Replacements on a small binder for an EthD domain-containing protein

The surface that the binder covers on its target, the EthD domain-containing protein from Paracoccaceae, is a largely oily, aromatic patch broken by a few charges and bordered by an exposed strand. The structures and the binding effects described here are all computed; nothing was measured.

Target sequence: MSAQVSGPALTLVFLEDAMVLTRRTFADWRAVQEHFPRYKASLAPDVPAHLVEYLSFDYPDMPEATGHDWSEVVAAFVASGAEEMPLARDGAWVCRC
Starting binder, 89 residues: SKSALDALFKLSFNIDEVEVEEEYEGDTLYLYIKALRKDREYVFDVILEDGEPVEFYTYERRKSGRPIKMSMSPETLKEMIRIFKKKRQ

Folding the sequences together gives this model.
Amino acid sequence: MSAQVSGPALTLVFLEDAMVLTRRTFADWRAVQEHFPRYKASLAPDVPAHLVEYLSFDYPDMPEATGHDWSEVVAAFVASGAEEMPLARDGAWVCRC
Amino acid sequence: SKSALDALFKLSFNIDEVEVEEEYEGDTLYLYIKALRKDREYVFDVILEDGEPVEFYTYERRKSGRPIKMSMSPETLKEMIRIFKKKRQ
């Protein structure tokens, strides 16, 4: 028997005043809201490369403001083993490599 | 403020066209919204019972690349519905 290797599927979550990247899986929107009470919306889980593509296209100002590329930030999160990483809070980028 | 949420909720600012289709079966409403932009399309396919979303499917499709399925709270969904119905042509 082989388990399907899903890789590090990540979920981008939008809260009222924050953006968060998480490894946590959710069965439905209720589960997301239970974990993130200020939950607004999220993208379906996806592989890091697709999230880098999405973030680079829609948030090109983060690299300009922080000096880090989205590929570096996402790769560092994946390597860290952390379950969650804040990307933005209160209108400011807080992500780190 | 330049939060990531501004980008997601700015759909109403850049929408070229909105299509809304509604079909009632008793107290159940089947609502379909397609919001078109130059670079992408947003689809909201919603079942409401007594005005409350009970089942919904939402996604974003770009001209190139993969469709991106979205999830959202019913509160967010109702806000998006309200905005797009006001923009109906």

On the target, Phe14, Leu15 and Met19 form one greasy area, and Trp29 and Tyr39 another. Tyr54, Phe57 and Asp58 lie along a helix, and the stretch from Lys40 to Ala44 offers backbone hydrogen bonds. The binder's first helix meets Phe14, its Arg40 and Arg62 reach Asp58, and its last strand runs beside the target's 40–44 stretch. Each design below makes two replacements in the template, which is the best design so far.

Problem: What happens with serine in place of Lys2 and aspartate in place of Glu60? The binder's Lys2 only grazes the target's Gly91, while Glu60 sits near Asp58, a residue of like charge.

Solution: Predicted binding is weaker, so the template stays as it was. Neither new residue has a steady contact, and the whole pose shifts. Binder Ala4 leaves Phe14, and Ser71 and Met72 each lose a hydrogen bond to Tyr39, though Met70 gains Leu43. Aspartate keeps the negative charge, so the replacement probably does little to ease the repulsion.

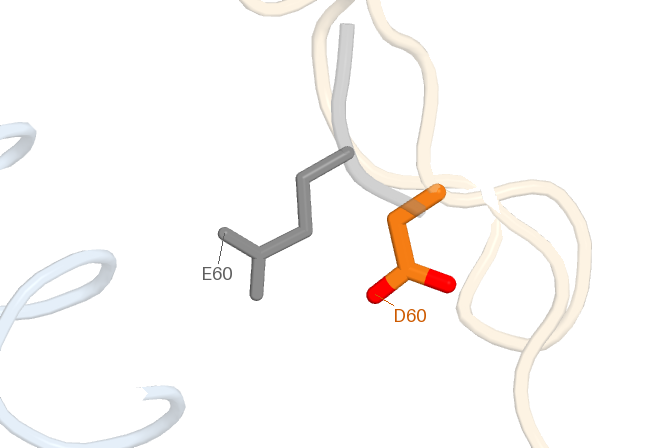
Close-up of aspartate in place of Glu60, old side chain gray and new one orange, with the old binder laid onto the new pose and no target residue (blue elsewhere) close enough to be drawn. Only one of the repeated predictions is pictured each time, with dashes for its possible hydrogen bonds; the discussion ignores those that don't recur across predictions.

Problem: What do serine in place of Arg37 and arginine in place of Lys63 do, when neither old residue steadily touches the target?

Solution: The pair is predicted to strengthen binding, and this design becomes the template. The new residues make no steady contact either. The one visible gain is at binder Arg62, whose side chain now hydrogen-bonds to the backbone of Tyr54. That may contribute, but the contacts do not really explain the result.

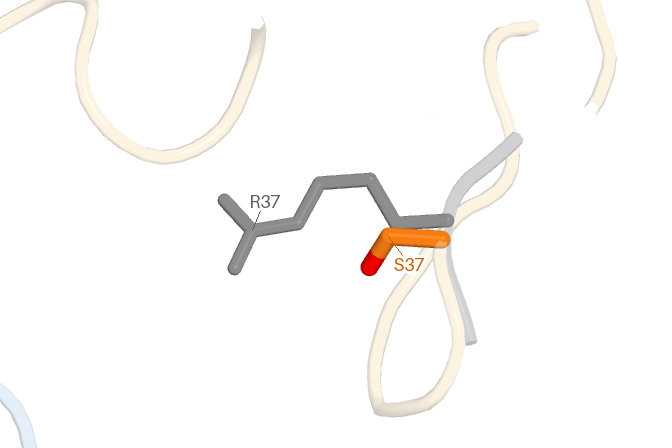
Close-up of serine in place of Arg37, with no target residue close enough to be drawn.

Problem: Can the first helix take proline in place of Ala7 together with glutamate in place of Lys10? The backbone of Ala7 hydrogen-bonds to the target's Tyr59, and Lys10 just brushes Asp58 and Tyr59.

Solution: The change is predicted to be neutral, and the template is kept. Pro7 rests on Phe14 instead of bonding to Tyr59, and Glu10 has no steady contact. Nearby, binder Asp6 forms a salt bridge with Lys40. Gains and losses may simply cancel.

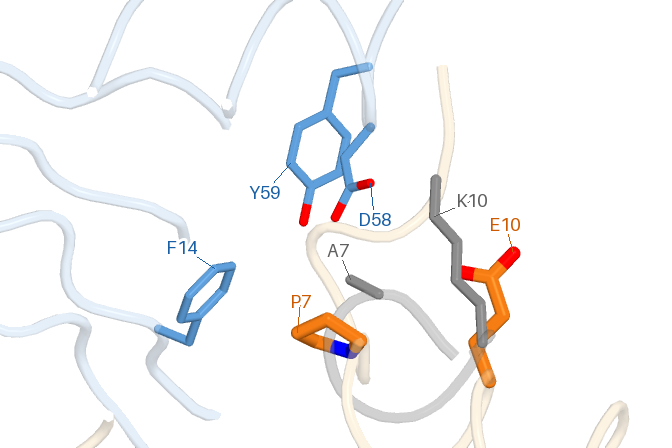
Close-up of proline in place of Ala7 and glutamate in place of Lys10, with target residues Phe14, Asp58 and Tyr59.

Problem: How does the design respond to glutamine in place of Leu8 and leucine in place of Phe56? Leu8 lies against the target's Phe14 and Ala41, and Phe56 against Trp29.

Solution: Predicted binding is far weaker, and the template does not change. Both positions lose their contacts as the pose shifts. Hydrogen bonds from Arg62, Ser71 and Met72 disappear too, while Lys69 and Met70 pick up Ala44 and Leu43. Polar glutamine is likely a poor partner for an oily surface, though the two replacements cannot be separated.

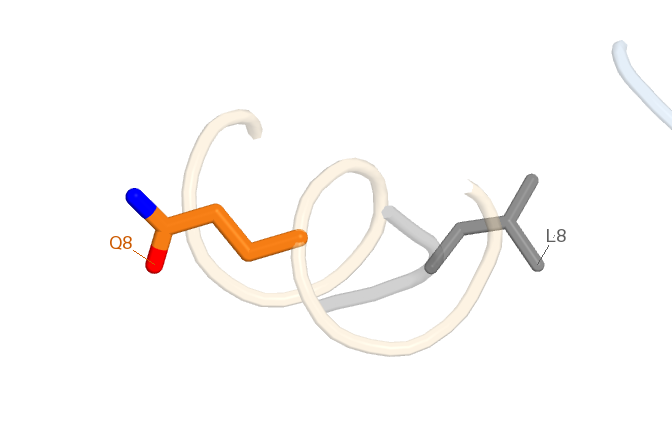
Close-up of glutamine in place of Leu8, with the old binder laid onto the new pose and no target residue close enough to be drawn.

Problem: What follows from tryptophan in place of Arg62 and glycine in place of Thr76? Arg62 covers Tyr54 and Phe57, bonds to the backbone of Tyr54 and forms a salt bridge with Asp58. Thr76 touches Lys40 and hydrogen-bonds to its backbone.

Solution: The pair is predicted to destabilize the complex by a large margin, so the template stands. Trp62 finds no steady contact and Gly76 scarcely reaches Lys40. Binder Arg66 also loses its hydrogen bond to His50. New contacts from Met70, Ser73 and Glu79 do not make up for this, perhaps because tryptophan has no charge to offer Asp58.

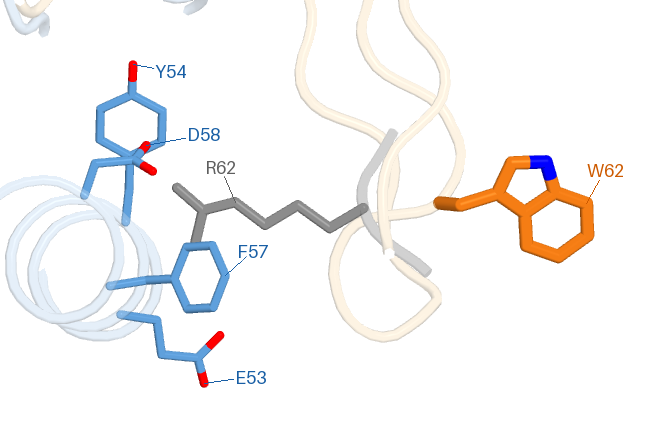
Close-up of tryptophan in place of Arg62, with target residues Glu53, Tyr54, Phe57 and Asp58.

Problem: What do arginine in place of Ala7 and proline in place of Ser73 change? The backbone of Ala7 bonds to Tyr59. Ser73 sits on Tyr39 and shares a backbone hydrogen bond with Lys40.

Solution: This design is predicted to bind more tightly and becomes the new template. Arg7 has no steady contact at this stage, but Pro73 touches Trp29, Tyr39 and Lys40. Elsewhere, Glu60 meets Tyr54 and Glu79 forms a salt bridge with Lys40. Proline's nonpolar ring plausibly suits the two aromatic residues, although Arg7 came with it.

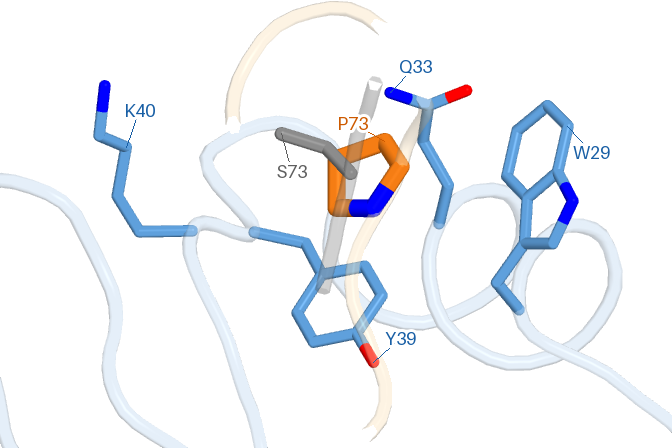
Close-up of proline in place of Ser73, with target residues Trp29, Gln33, Tyr39 and Lys40.

Problem: Is there room for proline in place of Phe9 and glutamate in place of Ser71? Phe9 has no steady target contact, whereas Ser71 hydrogen-bonds to Tyr39 through both backbone and side chain, and to Ser42 through its backbone.

Solution: The combination is predicted to be deleterious, and the template carries on unchanged. Pro9 gains Phe14, Lys40 and Ala41, and Glu75 bonds to Gln33. Glu71 keeps the backbone bonds but not the side-chain one to Tyr39. Extra contacts do not help here, possibly because proline fits poorly within a helix.

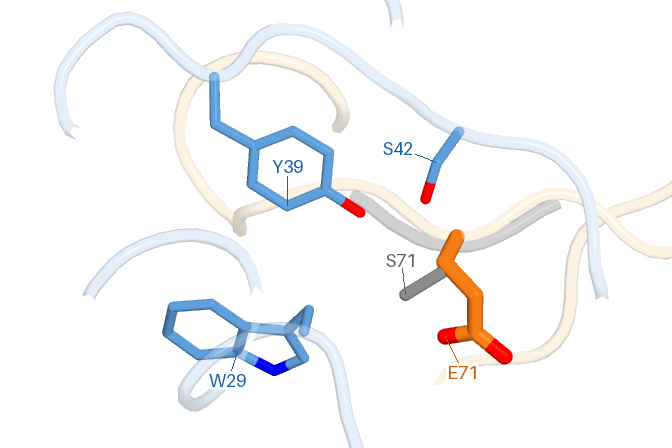
Close-up of glutamate in place of Ser71, with target residues Trp29, Tyr39 and Ser42.

Problem: What is the effect of histidine in place of Leu8 and leucine in place of Pro73? In the current template, Leu8 lies on Phe14, and Pro73 on Trp29, Tyr39 and Lys40.

Solution: The design is predicted to bind much more weakly, leaving the template in place. His8 still touches Phe14 and adds a hydrogen bond to Tyr59, and Leu73 keeps both aromatic neighbors. Yet Glu60 loses Tyr54 altogether, and Arg62 loses its bond to that residue's backbone. The predicted drop may come from there, since the local contacts look sound.

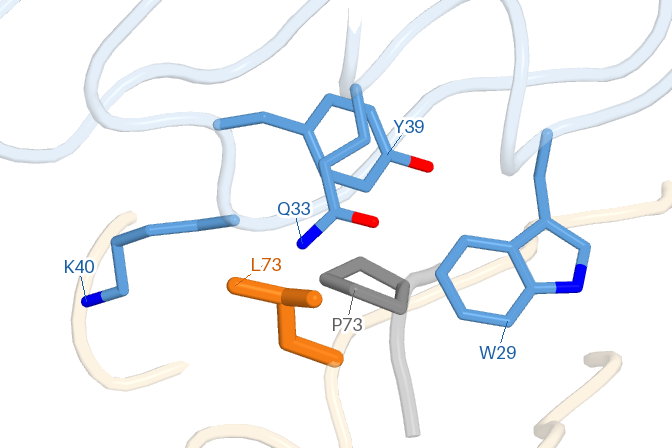
Close-up of leucine in place of Pro73, with target residues Trp29, Gln33, Tyr39 and Lys40.

Problem: What if histidine stands in place of Arg62 and glutamine in place of Arg66? Arg62 holds Tyr54, Phe57 and Asp58, and Arg66 rests on His50.

Solution: Stronger binding is predicted, and this design is the template from here on. His62 keeps only Phe57, Gln66 touches nothing steadily, and Glu79 drops its salt bridge with Lys40. In exchange, Ala4 reaches Leu15 and pairs backbone to backbone with Glu16, while Arg40 meets Tyr54. Those gains may outweigh the losses, but the local contacts alone would not suggest it.

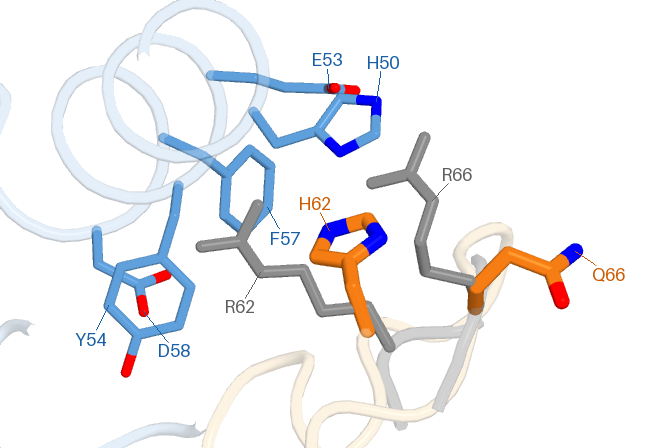
Close-up of histidine in place of Arg62 and glutamine in place of Arg66, with target residues His50, Glu53, Tyr54, Phe57 and Asp58.

Problem: Do larger aromatics work as tryptophan in place of Glu60 and phenylalanine in place of Met72? Glu60 touches and hydrogen-bonds to Tyr54, despite the like charge of Asp58 nearby, and Met72 lies on Ala41.

Solution: Together they are predicted to weaken binding greatly, and the template remains. Trp60 still covers Tyr54 and Phe72 still covers Ala41, but the hydrogen bond to Tyr54 is gone. Arg7 also leaves Met19 and Trp93. One likely factor is that tryptophan cannot replace glutamate's polar, charged group.

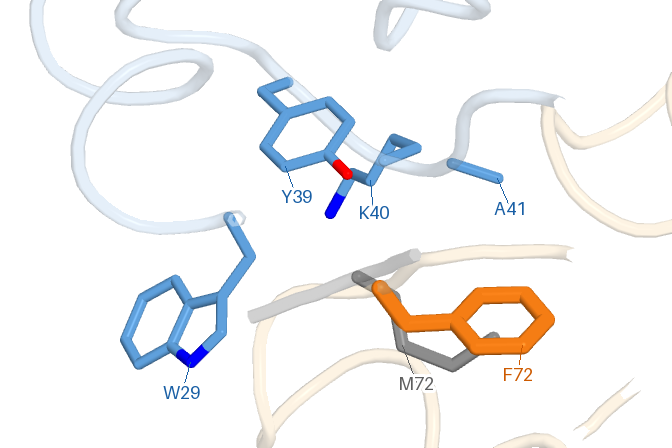
Close-up of phenylalanine in place of Met72, with target residues Trp29, Tyr39, Lys40 and Ala41.

Problem: How does the template take phenylalanine in place of Ala4 and arginine in place of Gln66? Ala4 nestles among Phe14, Leu15, Glu16 and Lys40 and bonds through its backbone to Glu16, while Gln66 has no steady contact.

Solution: A large loss of binding is predicted, so the template is not replaced. Phe4 swaps Leu15 for Ala41 and keeps the backbone bond, and Arg66 engages His50 and forms a salt bridge with Glu53. Meanwhile Lys10 loses Asp58 and Arg7 loses Met19. The bulk of phenylalanine may disturb its neighbors in the helix.

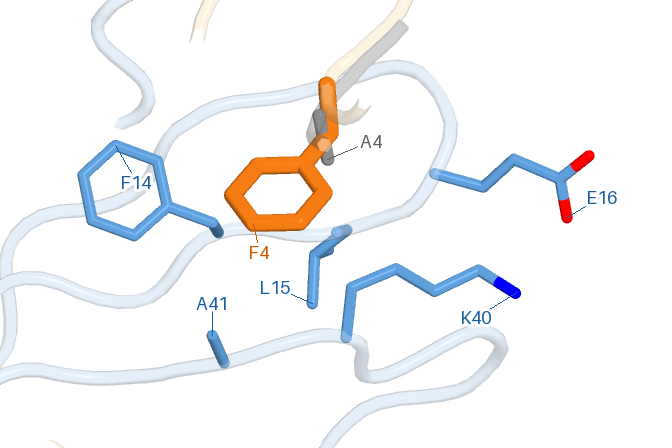
Close-up of phenylalanine in place of Ala4, with target residues Phe14, Leu15, Glu16, Lys40 and Ala41.

Problem: Do glycine in place of Ser37 and arginine in place of Lys86 matter, given that neither old residue steadily touches the target?

Solution: Predicted binding is weaker, and the template holds. The new residues touch nothing steadily either. Glu79 regains a salt bridge with Lys40, but Arg40 no longer lies against Tyr54 and Asp58. That loss may play a part; the contacts give no fuller explanation.

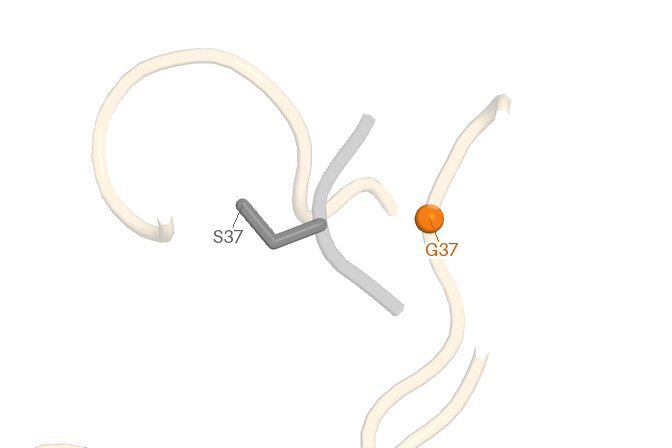
Close-up of glycine in place of Ser37, with the old binder laid onto the new pose and no target residue close enough to be drawn.

Problem: What becomes of the contact with Asp58 when asparagine goes in place of Lys10 and methionine in place of Asp39? Lys10 forms a salt bridge with Asp58, and Asp39 lies on Phe57.

Solution: The pair is predicted to be strongly deleterious, and the template stays. Asn10 makes no steady contact, Met39 remains on Phe57, and Arg40 loses some of its contact with Asp58. Asparagine carries no charge to pair with the aspartate, which probably costs something.

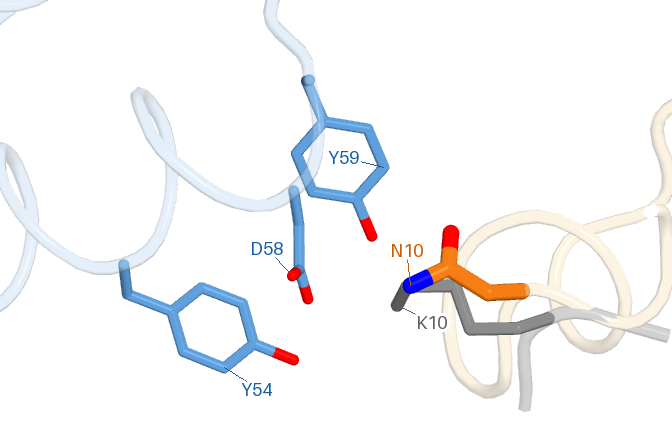
Close-up of asparagine in place of Lys10, with target residues Tyr54, Asp58 and Tyr59.

Problem: Could a positive charge come from another position, with glycine in place of Lys10 and arginine in place of Thr58? Lys10 pairs with Asp58, and Thr58 has no steady contact.

Solution: The design is predicted to bind more weakly, so the template is retained. Arg58 does form a salt bridge with Asp58 and a hydrogen bond to Tyr54, and Arg40 and Tyr42 add bonds of their own. But Ala4 loses Phe14, Leu15 and its backbone pairing with Glu16. Supplying charge near Asp58 apparently does not offset that.

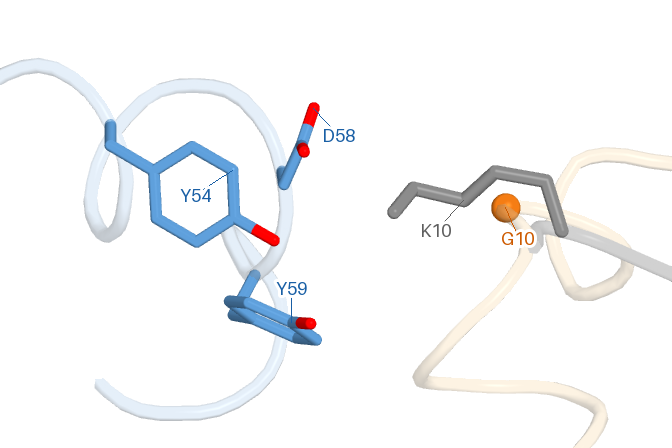
Close-up of glycine in place of Lys10, with target residues Tyr54, Asp58 and Tyr59.

Problem: What do isoleucine in place of Ser3 and phenylalanine in place of Ala4 do at the start of the helix? Ser3 only skims Glu16, while Ala4 has the close contacts already described.

Solution: The two are predicted to destabilize the complex severely, and the template is unchanged. Ile3 lands on Gly91, but Phe4 has no steady contact at all. Arg7 loses Met19, Trp93 and its backbone bond to Tyr59, with only a Glu79 salt bridge to Lys40 in return. Phenylalanine is probably too large for the space alanine fills.

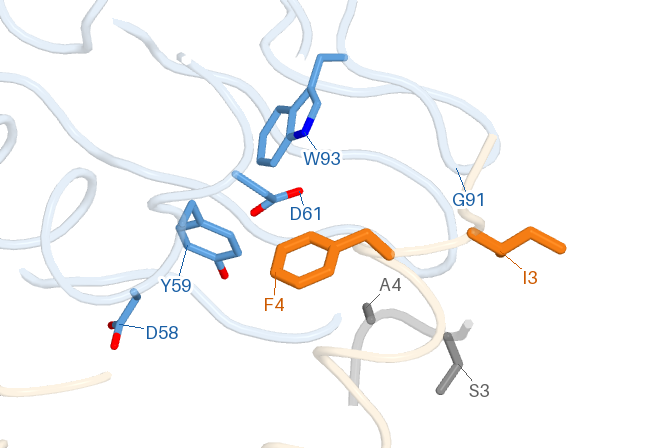
Close-up of isoleucine in place of Ser3 and phenylalanine in place of Ala4, the old binder laid onto the new pose, with target residues Asp58, Tyr59, Asp61, Gly91 and Trp93.

Problem: What do two added charges bring, as arginine in place of Thr58 and arginine in place of Gln66? Neither old residue has a steady contact.

Solution: Much weaker binding is predicted, and the template survives. Arg58 pairs with Asp58, Arg66 bonds to His50, and Glu52 forms a salt bridge with the target's Arg30. However, Lys10 loses its own salt bridge with Asp58, and Ala4 leaves Phe14 and Leu15. The new arginine may be competing with Lys10 for one aspartate.

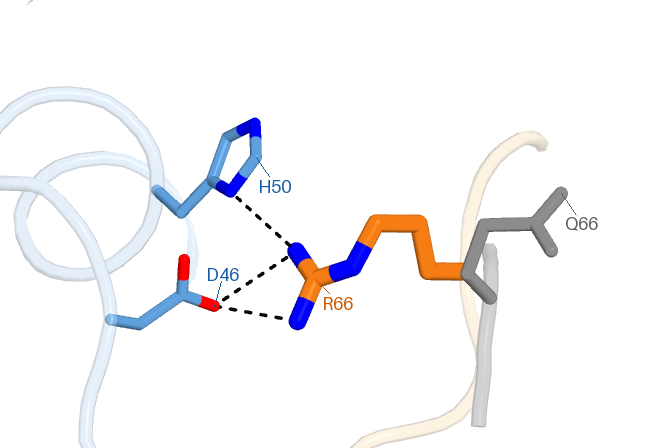
Close-up of arginine in place of Gln66, with target residues Asp46 and His50.

Problem: And if arginine in place of Thr58 is joined by isoleucine in place of Ser3, which barely meets Glu16?

Solution: The complex is predicted to be far less stable, and the template is kept. Ile3 covers Gly91 and Arg58 pairs with Asp58. Lys10 again gives up its salt bridge, now with a hydrogen bond to the backbone of Asp58 instead, and Ala4 loses Leu15 and Lys40. Competition for Asp58 would fit here as well.

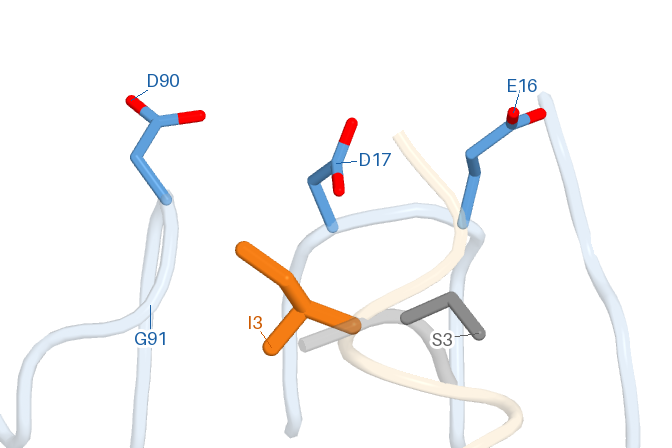
Close-up of isoleucine in place of Ser3, with target residues Glu16, Asp17, Asp90 and Gly91.

Problem: What do phenylalanine in place of Arg40 and alanine in place of Pro73 cost or bring? Arg40 covers Tyr54 and Asp58 and forms a salt bridge with the latter; Pro73 lies on Trp29 and Tyr39.

Solution: The pair is predicted to weaken binding by a wide margin, so the template stays put. Phe40 still touches Asp58 but cannot pair with its charge. Ala73 keeps Tyr39 and gains a backbone bond to Lys40, but loses Trp29. Both replacements give something up, and a missing charge at position 40 is a likely part of the cost.

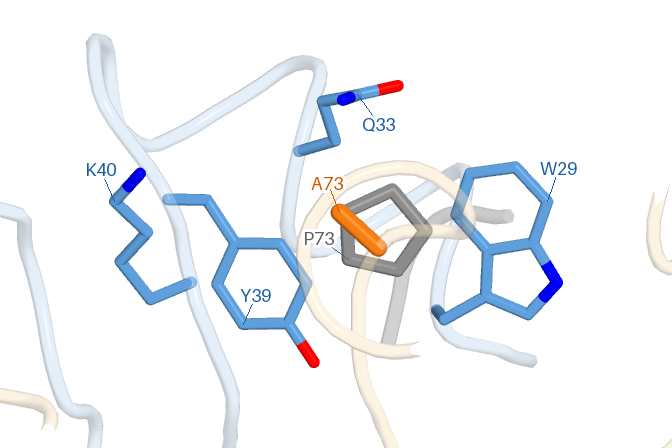
Close-up of alanine in place of Pro73, with target residues Trp29, Gln33, Tyr39 and Lys40.

Problem: Can the strand edge carry tryptophan in place of Lys69 and phenylalanine in place of Pro73? Lys69 pairs backbone to backbone with Ala44, and Pro73 rests on Trp29 and Tyr39.

Solution: Binding is predicted to be far weaker, and the template is again unchanged. The model does not settle on a reliable placement for this design, so its new contacts cannot be described, nor a cause assigned.

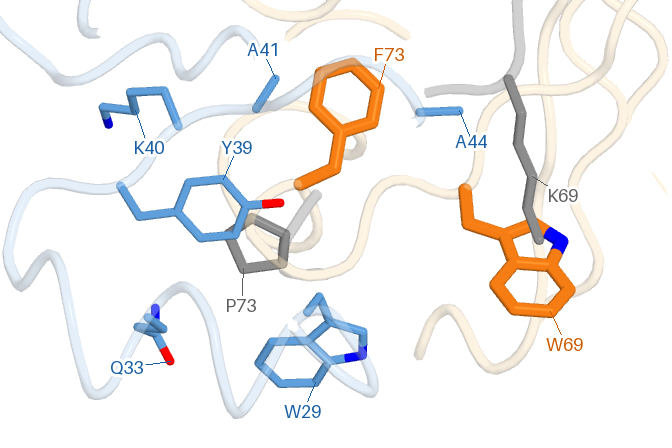
Close-up of tryptophan in place of Lys69 and phenylalanine in place of Pro73, the variant laid onto the earlier design's pose, with target residues Trp29, Gln33, Tyr39, Lys40, Ala41 and Ala44.

The best design overall is therefore the one with His62 and Gln66, which also carries Arg7, Ser37, Arg63 and Pro73. It is predicted to bind far more strongly than the starting binder.

Final binder: SKSALDRLFKLSFNIDEVEVEEEYEGDTLYLYIKALSKDREYVFDVILEDGEPVEFYTYERHRSGQPIKMSMPPETLKEMIRIFKKKRQ

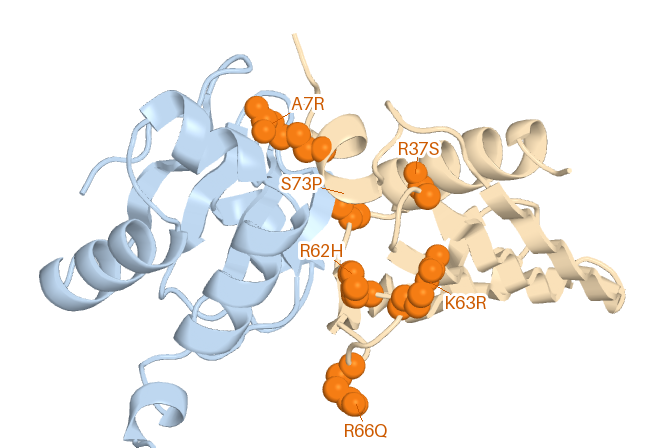
The whole final complex, target pale blue and binder pale orange, with the side chains that differ from the start as orange spheres.

What does this target want from a binder? Near Phe14, the predictions favor a small residue at position 4 and an oily one at position 8: phenylalanine at 4, and glutamine or histidine at 8, appear only in designs predicted to bind much more weakly. Around Asp58, they favor positive charge from Lys10 and Arg40. Position 10 depends on context, since glutamate there was predicted to be neutral in an early template where Lys10 barely touched the target. More charge is not automatically better: histidine replaced Arg62 in a design predicted to improve, and arginine at 58 came with weaker predicted binding all three times.

Against Trp29 and Tyr39, the predictions favor proline at 73 over serine, leucine, alanine and phenylalanine. Glu60, which bonds to Tyr54, is better kept than changed to aspartate or tryptophan, and Ser71 than changed to glutamate. Along the strand, the backbone bonds of Lys69 and Ser71 to the target's 40–44 stretch look worth preserving. Large aromatics brought in at positions 4, 40, 60, 62, 69, 72 or 73 all fell in designs with much weaker predicted binding, so they are best avoided there. Every design paired two replacements, so these remain leanings about positions, not proof for any single residue.